# Reading a minibinder's interface with a Bacillota phosphoesterase

Target phosphoesterase, possibly a single domain: MYDIIPERQTKGGSDMKILVLSDSHSALQFMRQCVESVKPDAIIHLGDFFDDGVVIHEENPDTPFYQVPGNCDRFRCPSWQPETLVQPVFGVNLFMTHGHRYNVKMGLGALLKDARASRVDGVLYGHTHQADCRREPDGLWILNPGSCGYGGGTAGLIQVENREILSCRILRDEDL

Starting minibinder, 63 residues: MEYELLKSAPRPRRDPDGGEPRLIFVFAFRRRDGRPVYAYRSAPAAASTLEAEARKALRRLER

Predicted starting complex, target first:
């Protein structure tokens, strides 16, 4: 809302683009390429490393930015920094977490239970380095953007139209 | 919308690109409606202060 900068919409009924990055592990060039190619209306970084997100935010100061820390950020972020955000972005409610607190490498049960209790439209998580996006039978979108890692990185792209998630997909190096 | 600084935490920045040492500043502000808002800044360690970076973060939130 107040943090939202005037849009860069495509003509003909364009939607808002949310770039989702995670597990960047110092792969700044891949993230920069994603931003340049996508020209996102908002950027979300899900941690590992938190500082990589701050660099991208500093380079794109007019773009709404949301971030949570990952497991590798534990001793570099203050204890009061939330590890989970439930945040409206362009009118859709997003549950953002790195996922380590939900033990997502063992399954999504605990994460999805909390996300559904929060009545969100989408759940964004990382940690596993396994890119995936899907929509559950009840309509809940689930996105793991994978790892930005060098030489084969991935990112997530959410398109929002009329306060609804229109699509969710994974971007790979060849898509940029 | 007015913001009140609640918490701040400066620390050295991890920077794989190299260059001059930098700090990251993590801020928690409270909006007038009581909700927290988090902001982040990075600045050269030699030239930055907590107060100056907090004011810059605040100005960005107020845009």
């Amino acid at each position: 809302m107040y943090d939202i900068i005037p849009e860069r919409q495509t003509k003909g009924g364009s939607d808002m683009k949310i770039l989702v990055l995670s597990d960047s592990h110092s792969a700044l060039q891949f993230m920069r390429q994603c931003v340049e190619s996508v020209k996102p209306d908002a950027i979300i970084h899900l941690g590992d490393f938190f500082d990589d997100g701050v660099v991208i935010h500093e380079e794109n100061p007019d773009t709404p930015f949301y971030q949570v820390p990952g497991n590798c950020d534990r001793f570099r972020c203050p204890s009061w920094q939330p590890e989970t955000l439930v945040q409206p972005v362009f009118g859709v409610n997003l549950f953002m977490t790195h996922g380590h607190r939900y033990n997502v490498k063992m399954g999504l049960g605990a994460l999805l239970k909390d996300a559904r209790a929060s009545r969100v439209d989408g759940v964004l998580y990382g940690h596993t380095h396994q890119a995936d996006c899907r929509r559950e039978p009840d309509g809940l979108w689930i996105l793991n953007p994978g790892s930005c890692g060098y030489g084969g990185g991935t990112a997530g792209l959410i398109q929002v139209e009329n306060r609804e998630i229109l699509s969710c997909r994974i971007l790979r190096d060849e898509d940029l | 919308m007015e913001y009140e600084l609640l918490k701040s935490a400066p620390r050295p920045r991890r920077d794989p690109d190299g260059g001059e040492p930098r700090l990251i500043f993590v801020f928690a502000f409270r909006r007038r409606d009581g909700r927290p808002v988090y902001a982040y800044r990075s600045a050269p360690a030699a030239a930055s202060t907590l107060e100056a970076e907090a004011r810059k973060a605040l100005r960005r939130l107020e845009r």

The target site includes a helix bearing Phe50, Asp51, Val54, Val55 and Glu58, and a loop running from Arg76 through Pro78 and Trp80 to Pro82. The binder faces it with three strands, a loop and a helix. The structures here are modeled, so every effect on binding is a prediction rather than a measurement.

Each trial makes one substitution in the baseline, the best binder so far.

## 1. K7T

Problem: Binder Lys7, in the first strand, rests against target Trp80. What happens with threonine?

Solution: Predicted affinity is lower, and the binder cannot be placed reliably. Threonine may lack the reach to lie along the indole ring as lysine can.

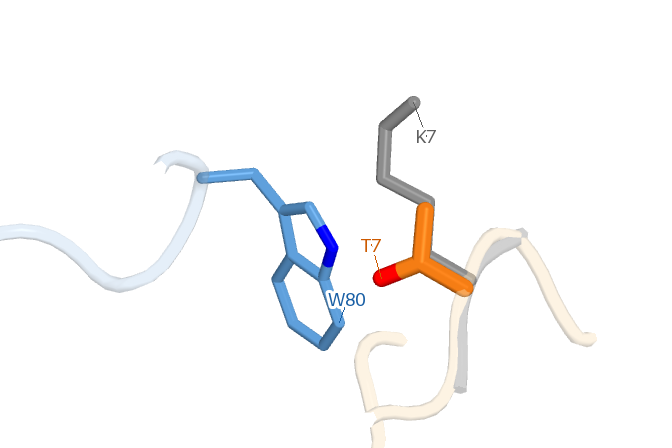
K7T laid onto the baseline pose, with the old side chain gray, the new one orange and target Trp80 blue. Each close-up shows one of several predicted models, with close polar atoms joined by dashes; the description keeps to bonds found in a majority of the models.

## 2. I24V

Problem: In the second strand, binder Ile24 contacts target Asp51 and Val54. What does trimming one carbon do?

Solution: Predicted binding is sharply reduced. No trustworthy pose emerges, but isoleucine plausibly fills space against the target helix that valine leaves open.

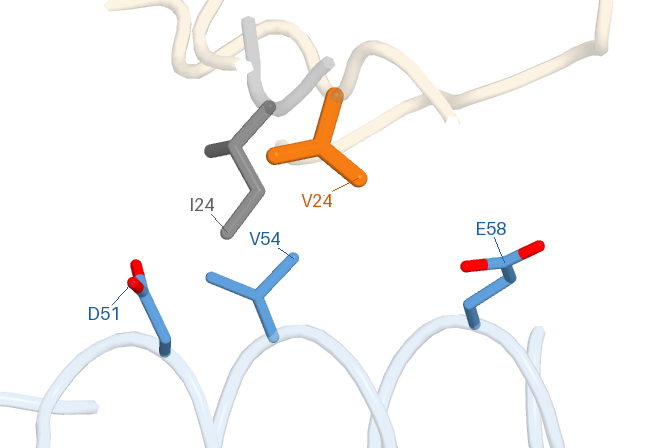
I24V with target Asp51, Val54 and Glu58.

## 3. D17N

Problem: Binder Asp17 sits in a loop, without lasting target contact. How does neutral asparagine fare?

Solution: The predicted effect is strongly negative, and the pose is uncertain. Contacts do not explain this; the charge might support the binder's own loop.

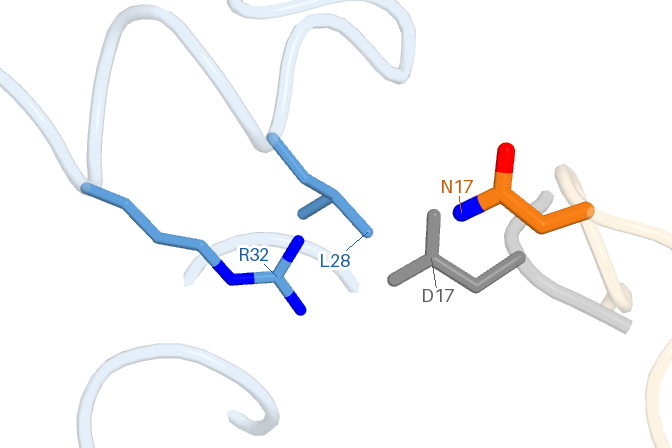
D17N with target Leu28 and Arg32.

## 4. R14P

Problem: Binder loop residue Arg14 touches target Phe49, Asp51 and the like-charged Arg76, and its backbone hydrogen-bonds to Asp51. What does proline do?

Solution: Predicted binding is essentially unchanged, so the baseline stays. Pro14 makes no steady contact, binder Pro12 loses its backbone bond to Arg76, and binder Ile24 leaves Asp51. Binder Val26 gains target Phe50, which, with less charge repulsion, may offset the losses.

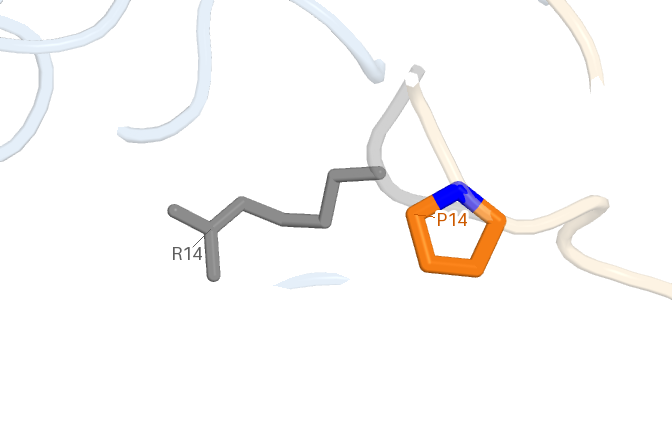
R14P with the old binder laid onto the new pose and no target residue near enough to draw.

## 5. K7F

Problem: Binder Lys7 lies against target Trp80. What if phenylalanine takes its place?

Solution: Predicted affinity is much lower, with no dependable pose. Aromatic rings can stack, but a rigid ring may not fit where flexible lysine does.

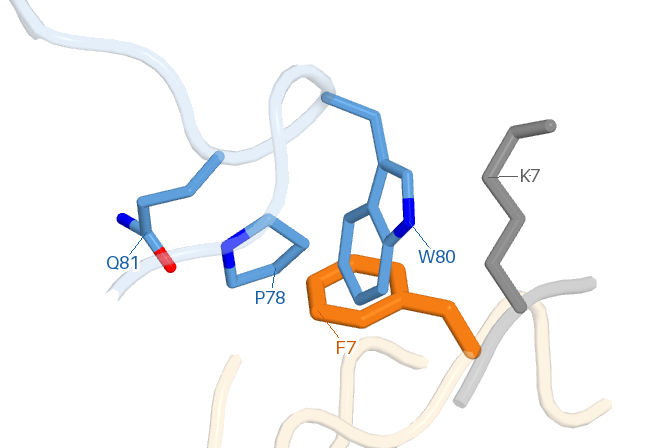
K7F laid onto the baseline pose, with target Pro78, Trp80 and Gln81.

## 6. R13I

Problem: From the binder's loop, Arg13 leans on target Asp51 and Val55. How does isoleucine compare?

Solution: Predicted binding is reduced and the placement is unclear. A long, positive side chain probably suits this partly acidic surface better than a branched hydrocarbon.

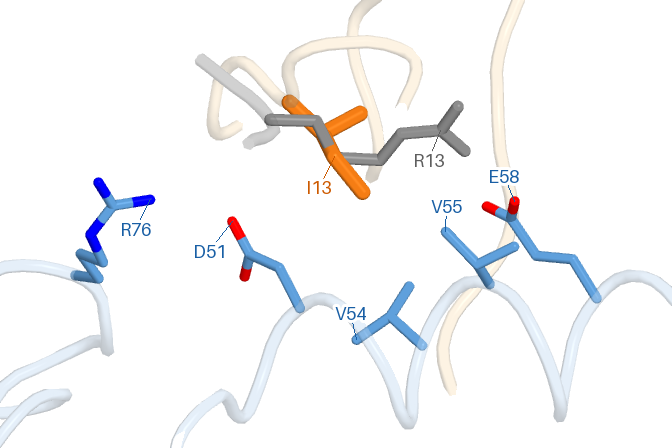
R13I with target Asp51, Val54, Val55, Glu58 and Arg76.

## 7. R41L

Problem: Binder Arg41, in the third strand, only grazes target Val54. What follows from leucine?

Solution: Predicted affinity is far lower, and no convincing complex forms. That faint contact cannot explain it; losing positive charge near an acidic helix might.

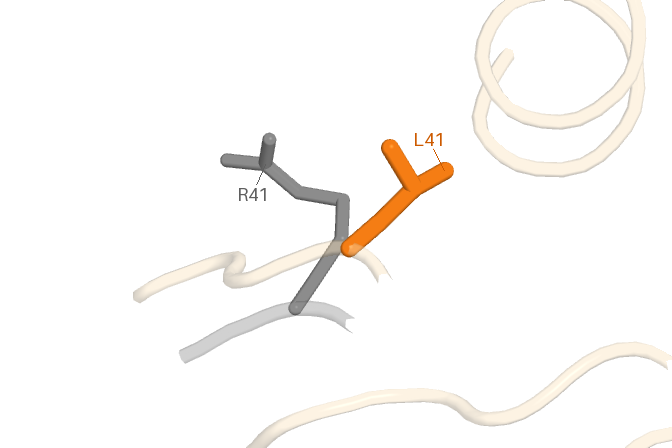
R41L, with no target residue near enough to draw.

## 8. Y38W

Problem: Third-strand binder Tyr38 meets target Trp80 and Pro82. Does a larger ring matter?

Solution: The predicted effect is about neutral, and tyrosine stays. Trp38 keeps those neighbors and adds target Leu85, suggesting that tyrosine already supplies the useful coverage.

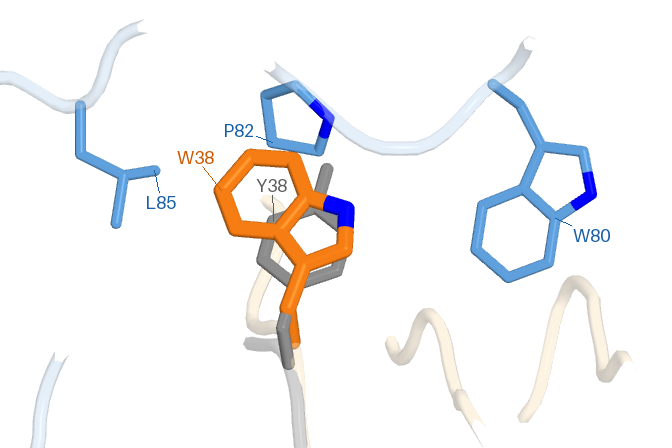
Y38W with target Trp80, Pro82 and Leu85.

## 9. S8A

Problem: Binder Ser8, in the first strand, brushes target Trp80. What comes of removing its hydroxyl?

Solution: Predicted binding is improved, and S8A joins the baseline. Ala8 still only skims Trp80, while binder Pro12 loses its backbone hydrogen bond to target Arg76. The contacts leave the gain unexplained.

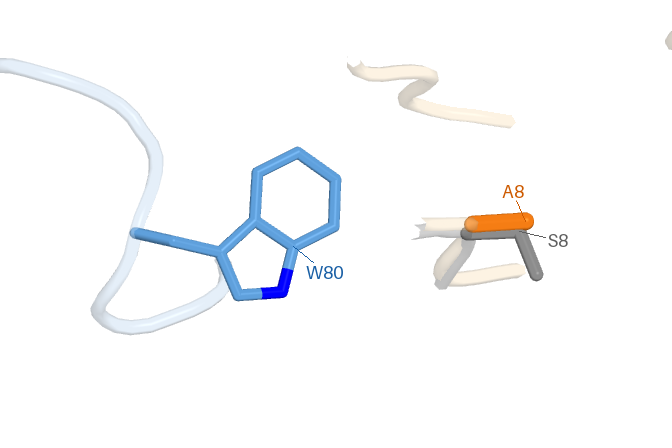
S8A with target Trp80.

## 10. Y40I

Problem: Third-strand binder Tyr40 nestles among target Phe50, Val54, Phe65 and Gln81, hydrogen-bonding to the last. What does isoleucine do here?

Solution: The predicted effect is large and negative, with the pose unresolved. Isoleucine is hydrophobic but lacks the broad ring and the hydroxyl, either of which may matter.

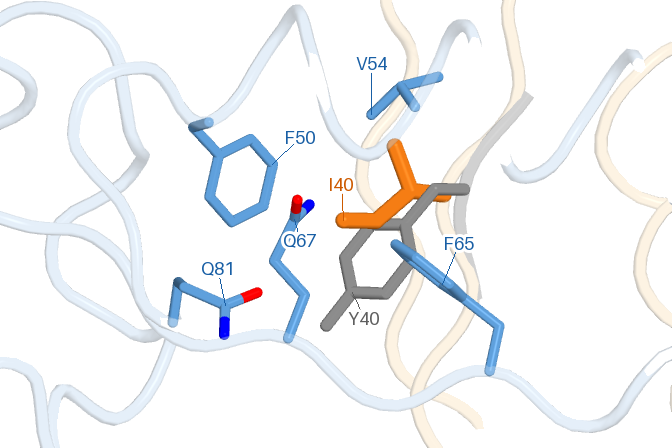
Y40I laid onto the baseline pose, with target Phe50, Val54, Phe65, Gln67 and Gln81.

## 11. F27W

Problem: Binder Phe27, in the second strand, scarcely reaches target Trp80. How does tryptophan fare?

Solution: Predicted affinity is lower, and the binder's position is doubtful. Phe27 may chiefly serve the binder's own fold, which extra bulk could disturb.

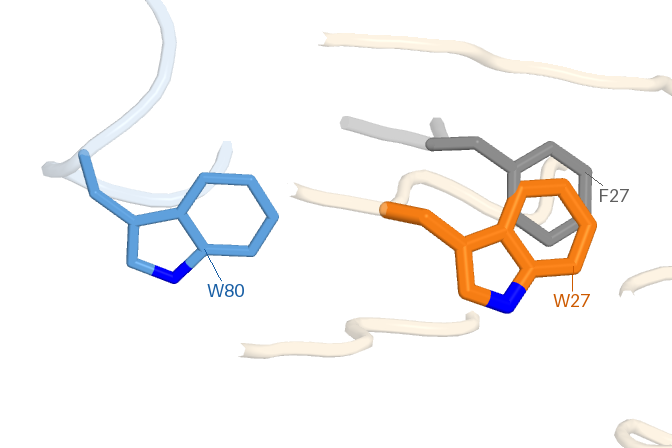
F27W with target Trp80.

## 12. K7G

Problem: What happens when glycine replaces binder Lys7, removing the side chain that meets target Trp80?

Solution: Predicted binding is reduced. Gly7 hardly contacts Trp80, although binder Pro12 regains its backbone bond to target Arg76. Taken with threonine and phenylalanine, this suggests a preference for lysine's flexible length or its charge.

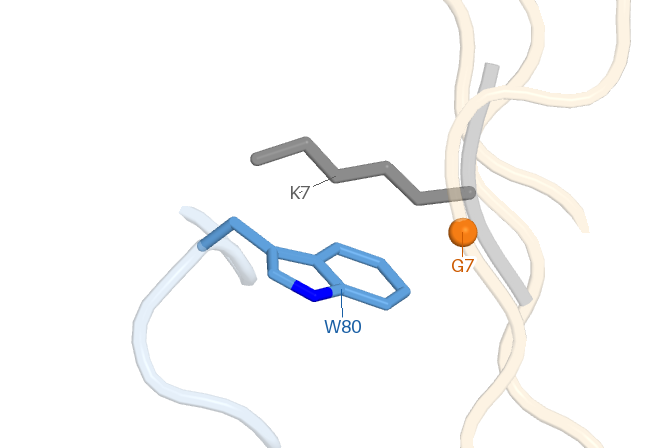
K7G with target Trp80.

## 13. A9K

Problem: First-strand binder Ala9 now sits against target Pro78 and Trp80. What does lysine bring?

Solution: Predicted affinity is much lower, and no reliable arrangement appears. A long, charged side chain probably crowds a space suited to a methyl group.

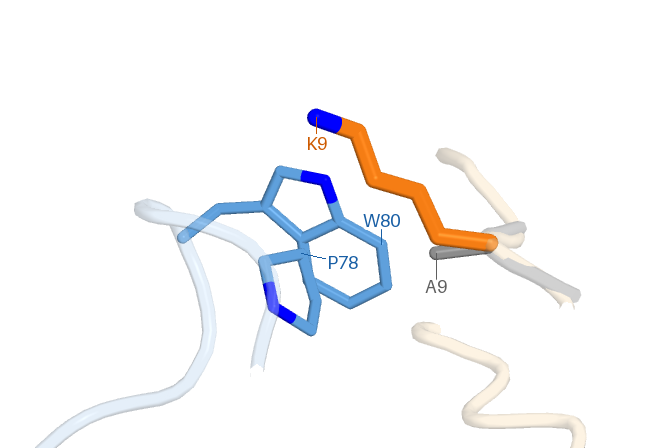
A9K laid onto the baseline pose, with target Pro78 and Trp80.

## 14. F27H

Problem: Binder Phe27 has only marginal contact with target Trp80. What about the smaller, polar histidine?

Solution: Predicted binding is greatly reduced, with no credible pose. Since tryptophan also scores poorly, the binder's fold may depend on both the size and the hydrophobicity of phenylalanine.

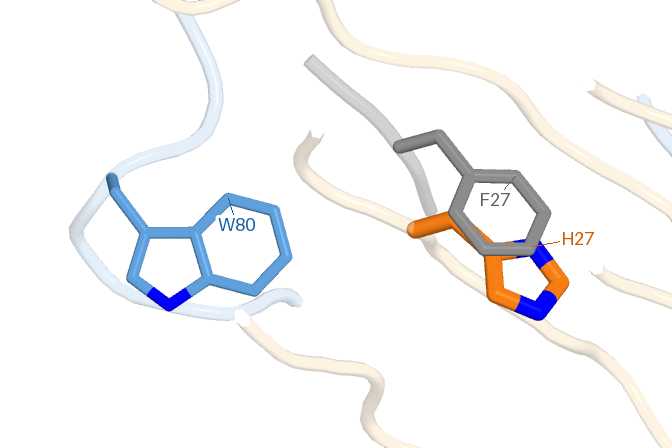
F27H with target Trp80.

## 15. V26I

Problem: Second-strand binder Val26 touches target Pro78 and Trp80. What does one more carbon do?

Solution: Predicted affinity is higher, and V26I is carried forward. Ile26 keeps those contacts and reaches target Phe50 and Cys77, probably filling a hydrophobic gap between the target's helix and loop.

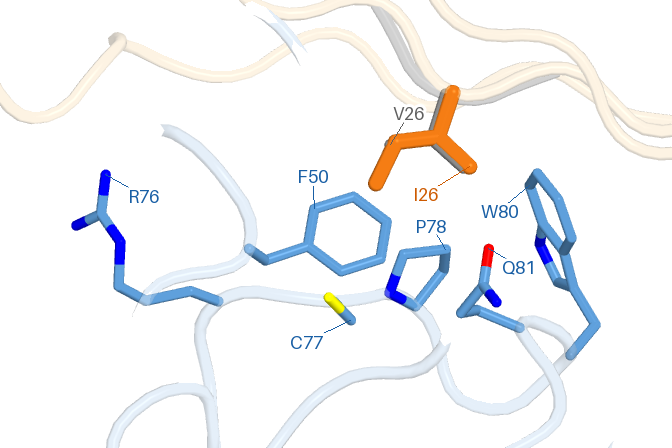
V26I with target Phe50, Arg76, Cys77, Pro78, Trp80 and Gln81.

## 16. S42L

Problem: Binder Ser42, in the third strand, lightly brushes target Val54 and Glu58. How does leucine compare?

Solution: The predicted effect is positive, and S42L enters the baseline. Leu42 lies against target Val55 and Glu58, and its backbone hydrogen-bonds to Glu58. Better coverage of the helix likely outweighs binder Arg13 losing touch with Val55.

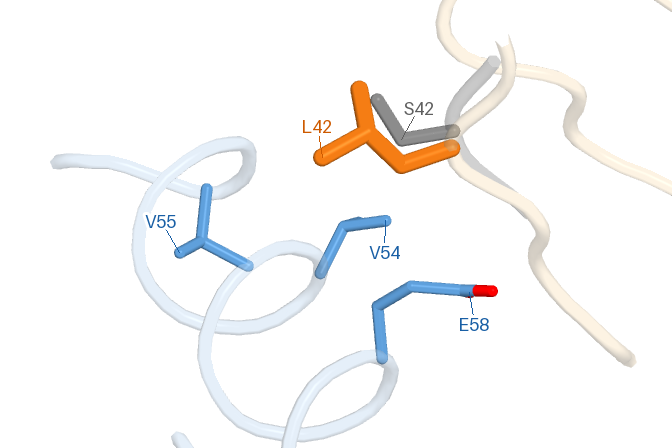
S42L with target Val54, Val55 and Glu58.

## 17. I26Y

Problem: Binder Ile26 contacts target Phe50, Cys77, Pro78 and Trp80. What happens with tyrosine?

Solution: Predicted affinity is far lower, so isoleucine stays. Tyr26 has the same neighbors, but binder Ala9 leaves Trp80, and binder Arg11 loses its salt bridge to target Asp51 and its closeness to the charge of target Arg76. The larger ring may wedge the first strand away.

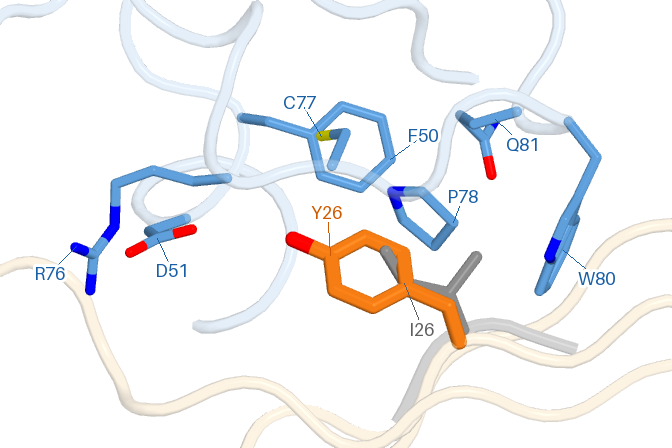
I26Y with target Phe50, Asp51, Arg76, Cys77, Pro78, Trp80 and Gln81.

## What the target wants

The best design carries S8A, V26I and S42L, and its predicted affinity is far higher than the starting binder's.

Final sequence: MEYELLKAAPRPRRDPDGGEPRLIFIFAFRRRDGRPVYAYRLAPAAASTLEAEARKALRRLER

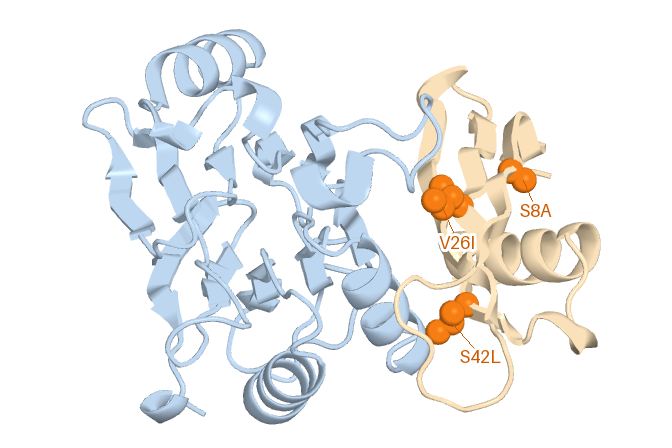
The final complex, with the target pale blue, the binder pale orange and the substituted side chains as orange spheres.

The predictions favor closely fitted hydrophobic side chains on the binder's strands: Ile24 and Leu42 against the target helix, Ile26 between helix and loop, and Tyr40 among target Phe50, Val54 and Phe65, with a hydrogen bond to Gln81. Around target Trp80, they favor a flexible Lys7, small alanines at 8 and 9, and either tyrosine or tryptophan at 38.

Positive binder residues appear to complement the target's acids: in the final model, Arg11, Arg41, Arg60 and Arg63 form salt bridges to target Asp51, Glu58 or Asp62.

The predictions argue against shrinking binder positions 24 or 40, placing lysine at 9 or tyrosine at 26, and trading Arg13 or Arg41 for branched hydrocarbons. They also favor keeping binder Asp17 and Phe27, despite how little target contact either makes.